# Nanobody recognition of a YlxR domain-containing protein

The target was a YlxR domain-containing protein, with the sequence: MNTIKKTPQRTCVICRTVGSKRGLLRVVRTPEGHVQVDPSGRLSGRGAYLCREGRCLNMALKDNKIEHILKVKISPEDRESLKTAIGEYIKEQAVV

The starting nanobody, numbered sequentially along its chain, was: QVQLVESGGGLVQAGGSLKVSCAASGRTISNYSVAWFRQAPGKEREFVSGIDYKGRTSYADSVKGRFTISRDNTKNTVSLQMDSLKPEDTAVYYCAAVPGNPGPLSRPEYFAYWGQGTQVTVSS

All structures and rankings here are predictions from a modeled interface, and none was measured.

1. The first candidate changed P to K at position 99, in CDR3, and ranked far lower than the starting design. P99 had rested against A85, E88 and Y89 on a target helix, whereas the lysine variant had no reliable pose. Despite the acidic residue nearby, a flexible, charged chain was apparently a poor replacement for the compact ring.

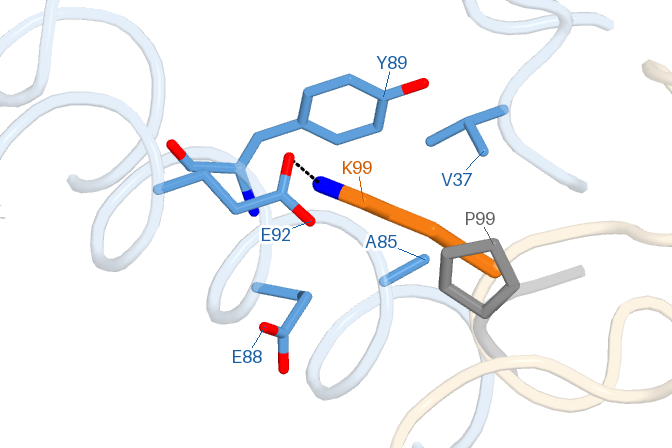
P to K at position 99 near target A85, E88 and Y89, with the old side chain gray, the new one orange and target residues blue. The close-ups each come from a single predicted structure, whose polar contacts are dashed; a bond that most other predictions lack is treated as absent in the text.

2. Substituting P to L at position 99 also ranked far lower. Leucine preserved the nonpolar character of the contact with target A85, E88 and Y89, yet the model could not place the binder with confidence. Hydrophobicity alone seemed insufficient, which suggested a role for proline's shape or its restraint of the backbone.

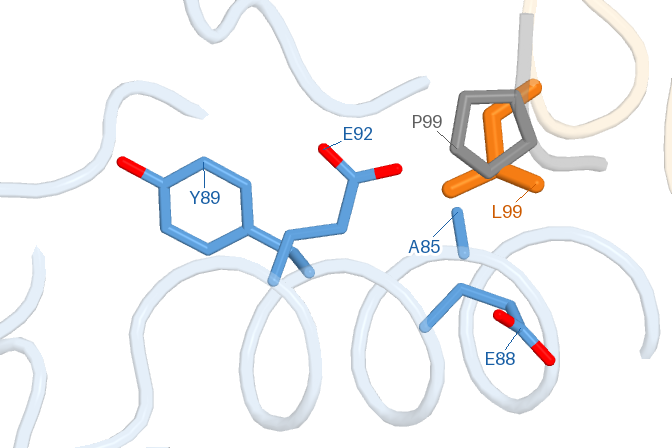
P to L at position 99, beside target A85, E88 and Y89.

3. With F to Y at position 111, in CDR3, the ranking was essentially unchanged. Neither ring made a lasting contact with the target, so the added hydroxyl had no evident partner there. The starting design remained the incumbent.

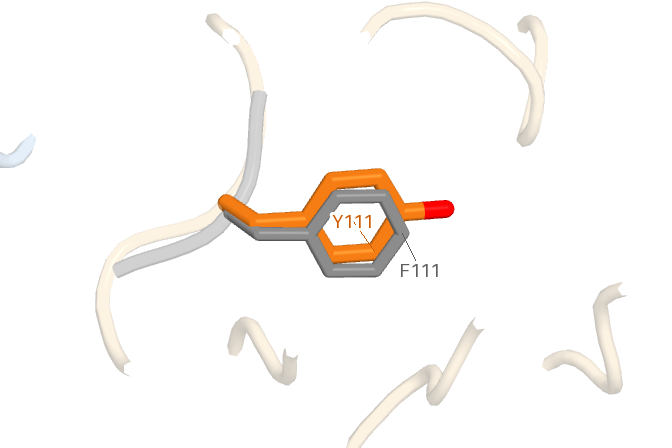
F to Y at position 111, with no target residue close enough to show.

4. A candidate carrying G to Q at position 100 ranked far lower. This CDR3 glycine had only grazed target S81 and A85, but glutamine left the complex without a dependable pose. Glycine may have allowed a close approach to the helix, or a backbone turn that larger residues adopt poorly.

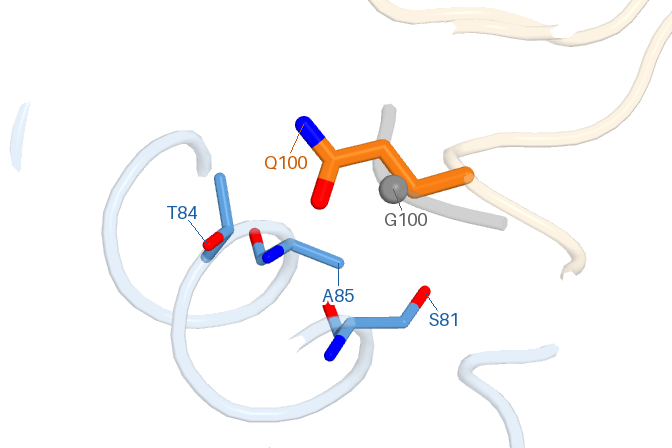
G to Q at position 100, near target S81, T84 and A85.

5. V to T at position 98, in CDR3, ranked about level with the incumbent and was not kept. Valine had brushed target Y89, and the similarly shaped threonine brushed both P39 and Y89. Such light contacts seemed indifferent to the exchange of a methyl group for a hydroxyl.

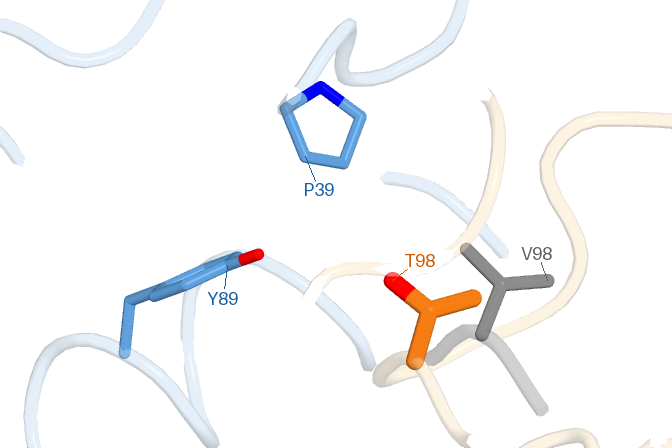
V to T at position 98, with target P39 and Y89.

6. The CDR1 substitution N to S at position 31 ranked far lower. N31 had lain against target T84 and E88 and formed a hydrogen bond to E88, while the serine variant yielded no trustworthy pose. Serine can also donate a hydrogen bond, but it may have been too short to reproduce the amide's reach and packing.

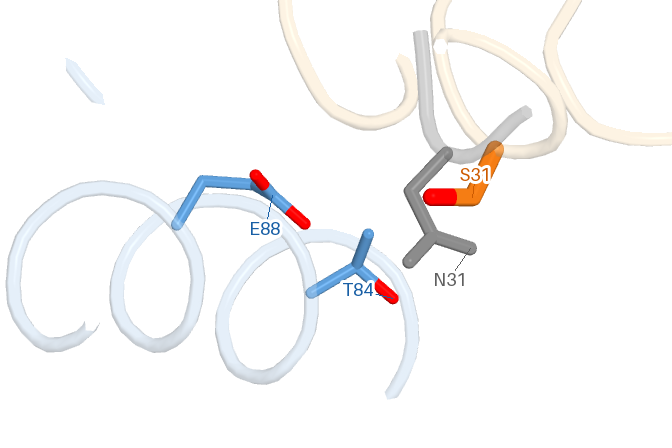
N to S at position 31, beside target T84 and E88.

7. Changing N to T at position 101, in CDR3, ranked higher, and this candidate became the incumbent. Both residues made a backbone hydrogen bond to target S81, so the local contact did not explain the gain. Farther along the loop, binder E109 acquired a backbone hydrogen bond to target S40. The branched threonine may have subtly altered how the loop sat.

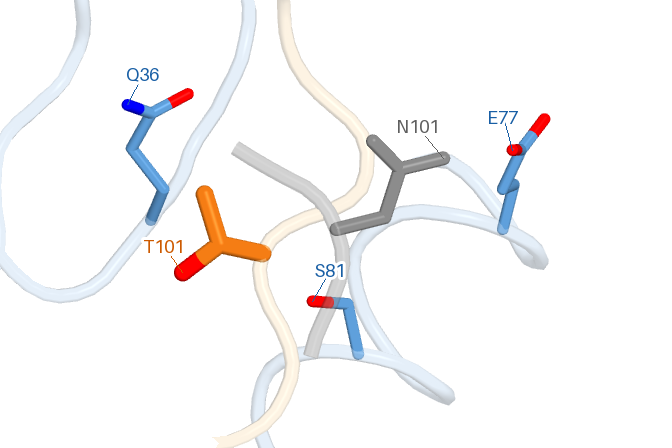
N to T at position 101, near target Q36, E77 and S81.

8. G to K at position 103, also in CDR3, ranked higher and was carried forward. Glycine had made no persistent contact. Lysine lay against target H34 and E77, made a backbone hydrogen bond to Q36, and formed salt bridges with E77 and D78. A long, positive side chain plausibly suited this acidic pair well enough to outweigh two lost hydrogen bonds, from binder Y32 to target E92 and from binder E109 to target S40.

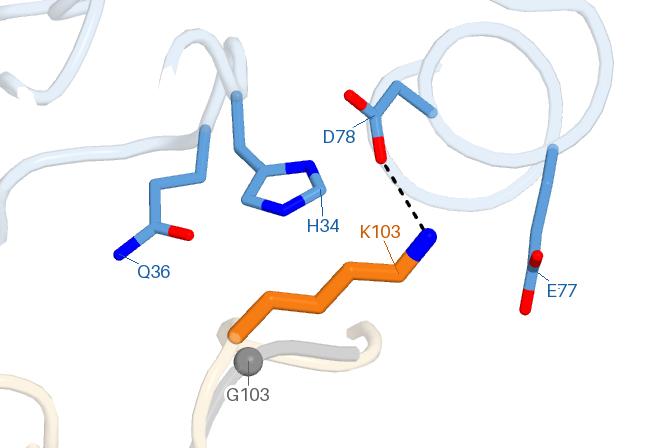
G to K at position 103, among target H34, Q36, E77 and D78.

9. The candidate with Y to A at position 110, in CDR3, ranked higher and replaced the incumbent. Tyrosine had pressed against target Q36 and L43, and alanine retained only L43. Elsewhere, binder V98 now packed against target P39, while binder E109 recovered its backbone hydrogen bond to target S40 and met R42. Removing the bulky ring probably let CDR3 settle closer to this target loop.

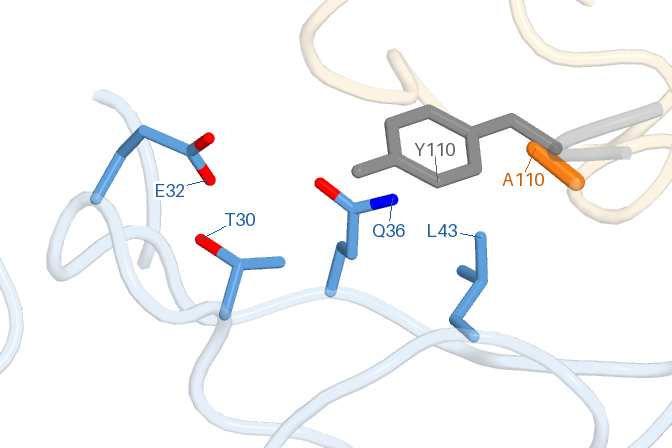
Y to A at position 110, near target E32, Q36 and L43.

10. T to P at position 101 ranked far lower than the new incumbent. Proline still touched target S81, but the backbone hydrogen bond shared by the asparagine and threonine versions was gone. Proline has no amide hydrogen to donate and restricts the backbone, and either property could have been responsible. The return of the hydrogen bond from binder Y32 to target E92 did not compensate.

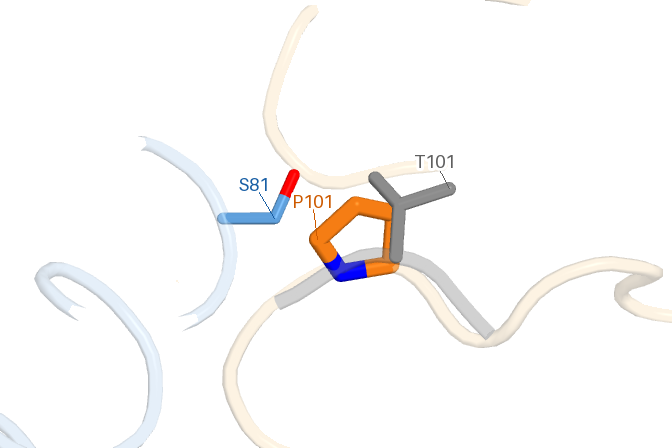
T to P at position 101, beside target S81.

11. Exchanging S to T at position 33, in CDR1, made no appreciable difference to the ranking and was not retained. Neither residue engaged the target consistently, so the extra methyl group apparently had little to add or disturb.

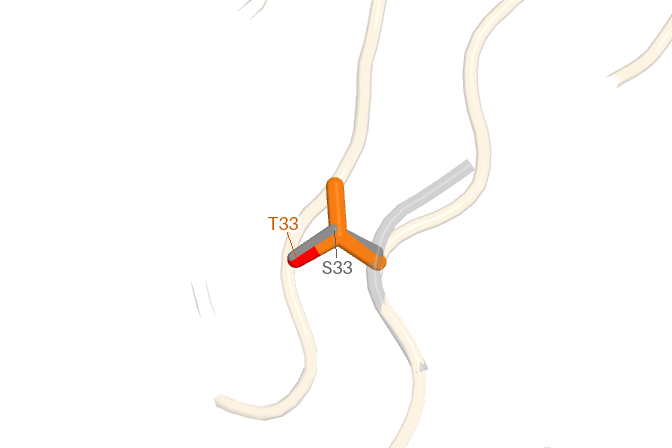
S to T at position 33, with no target residue near enough to draw.

12. P to N at position 102 ranked lower. This CDR3 proline had only skimmed target Q36, and asparagine made no stable contact. So small a loss hardly accounted for the result. More likely, the ring helped shape the backbone between binder T101 and K103, both of which bonded to the target.

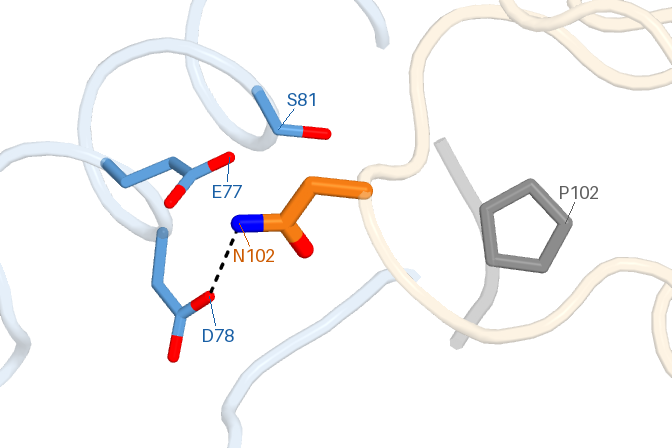
P to N at position 102, with the old binder laid onto the new pose near target E77, D78 and S81.

13. Made this time on the incumbent with three substitutions, P to L at position 99 ranked lower. A pose was obtained, and leucine met target A85, E88 and Y89 just as proline had. However, binder Y32 lost its packing against target E88, and binder Y113 lost its hydrogen bond to target E92. The larger residue appeared to unsettle neighboring contacts along the helix.

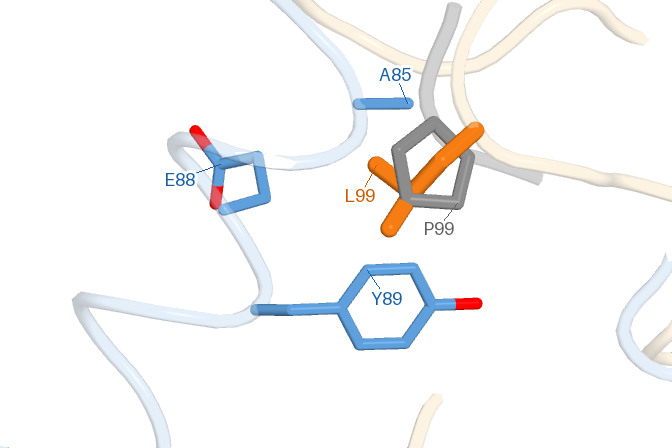
P to L at position 99, against target A85, E88 and Y89.

14. The ranking held steady with V to I at position 98, and the incumbent stayed. Valine packed against target P39, and isoleucine reached V37 as well. The added nonpolar contact brought no clear benefit, consistent with the tolerance this position had shown for threonine.

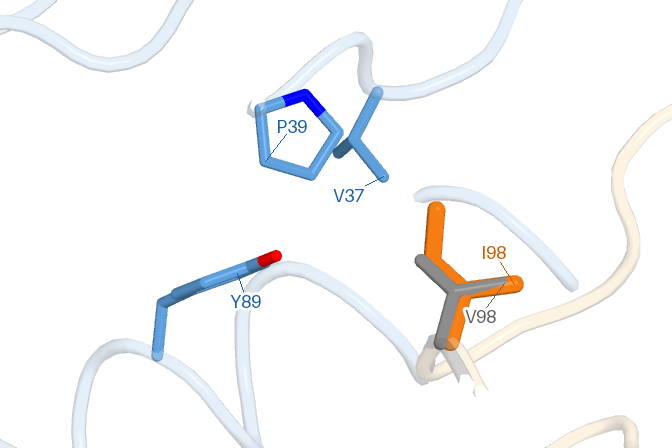
V to I at position 98, with target V37, P39 and Y89.

15. A smaller nonpolar replacement, P to V at position 99, ranked lower. Valine kept the contacts with target A85, E88 and Y89, so lost partners did not explain the decline. Since lysine, leucine and valine had all fallen short, proline's particular geometry and rigidity were the likeliest reason for its advantage.

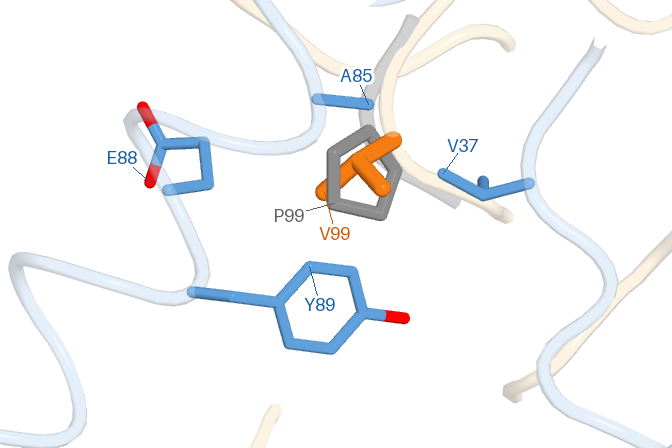
P to V at position 99, near target A85, E88 and Y89.

16. Y to F at position 113, at the end of CDR3, ranked on a par with the incumbent and was set aside. Removing the hydroxyl abolished the hydrogen bond to target E92, leaving only a glancing contact. That bond evidently contributed little, perhaps because water could satisfy the glutamate equally well.

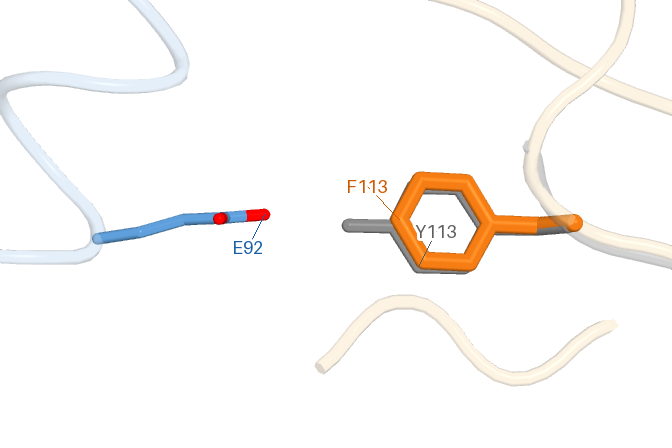
Y to F at position 113, beside target E92.

17. In CDR2, K to R at position 54 left the ranking much as it was, and lysine was kept. Lysine had formed a salt bridge with target E80, whereas arginine merely brushed E77. The specific pairing seemed dispensable, although both residues placed a positive charge near an acidic surface.

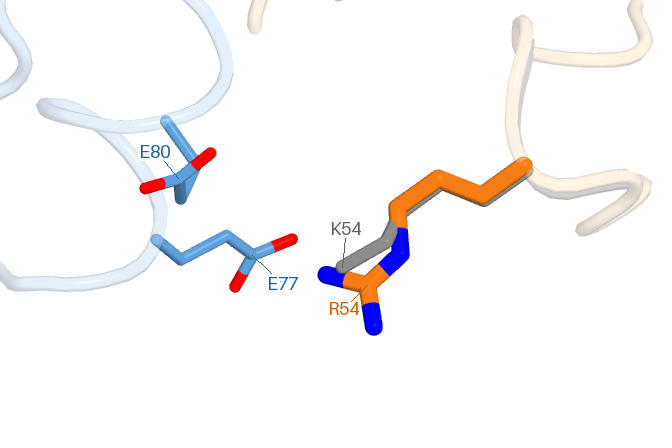
K to R at position 54, with target E77 and E80.

18. A candidate with A to P at position 110 ranked lower. Both residues packed against target L43, so the contacts offered no explanation. Proline may have constrained the backbone unfavorably next to binder E109. Of the three residues tried here, alanine alone combined small size with an ordinary backbone.

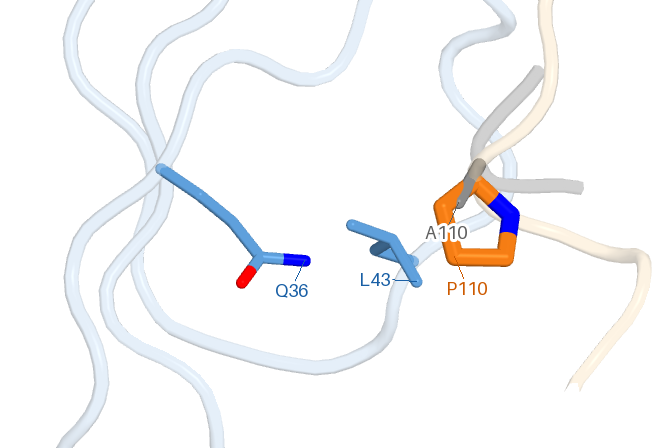
A to P at position 110, near target Q36 and L43.

19. R to K at position 107, in CDR3, ranked neither clearly higher nor lower and was not adopted. Arginine had formed a salt bridge with target E32 and packed against L43, while lysine kept only a faint contact with L43. As at position 54, a salt bridge could be lost at little predicted cost when the charge was conserved.

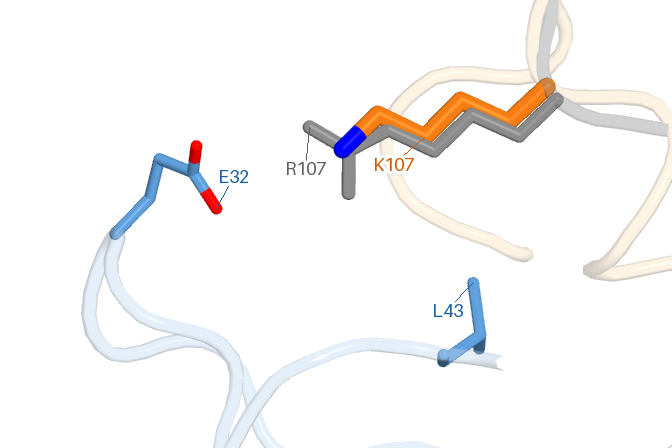
R to K at position 107, beside target E32 and L43.

The best design was candidate 9, which combined N to T at position 101, G to K at position 103 and Y to A at position 110. It ranked far higher than the starting design, and its interface was predicted with confidence.

Its sequence was: QVQLVESGGGLVQAGGSLKVSCAASGRTISNYSVAWFRQAPGKEREFVSGIDYKGRTSYADSVKGRFTISRDNTKNTVSLQMDSLKPEDTAVYYCAAVPGTPKPLSRPEAFAYWGQGTQVTVSS

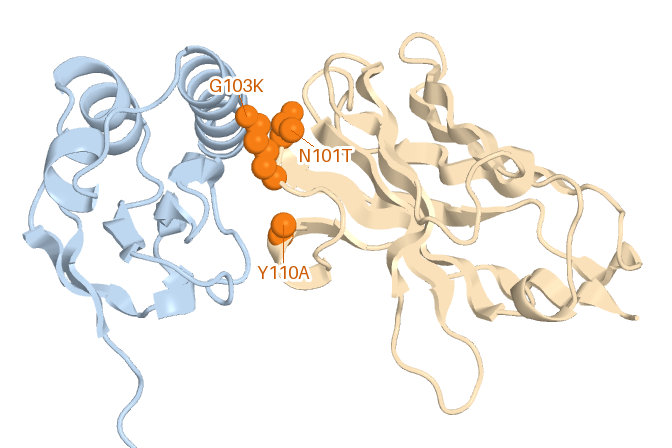
The final complex, with the target pale blue, the binder pale orange and the side chains that differ from the start as orange spheres.

Against this target, the predictions favored a binder whose CDR3 fitted both the helix running from E77 to E92 and the neighboring strand and loop. Along the helix, they favored proline at binder position 99 against target A85, E88 and Y89, and asparagine at position 31 against target T84 and E88. Position 101 did best with threonine, which preserved the backbone hydrogen bond to target S81. Glycine at 100 and proline at 102 were preferred despite their sparse contacts, probably for the loop shape they allowed.

The clearest gain from charge came with lysine at binder position 103, which reached target E77 and D78. Beside target L43, the predictions favored a small alanine at binder position 110, with binder E109 meeting target S40 and R42. Binder R27, Y32, Y53, R56 and A112 also contacted the target, but were never varied.

Conservative substitutions at binder positions 33, 54, 98, 107, 111 and 113 were tolerated without clear gain, even when a salt bridge or hydrogen bond disappeared. The predictions argued against replacing the prolines at 99 and 102, enlarging glycine 100, shortening asparagine 31, restoring the bulky ring at 110, or introducing proline at 101 or 110.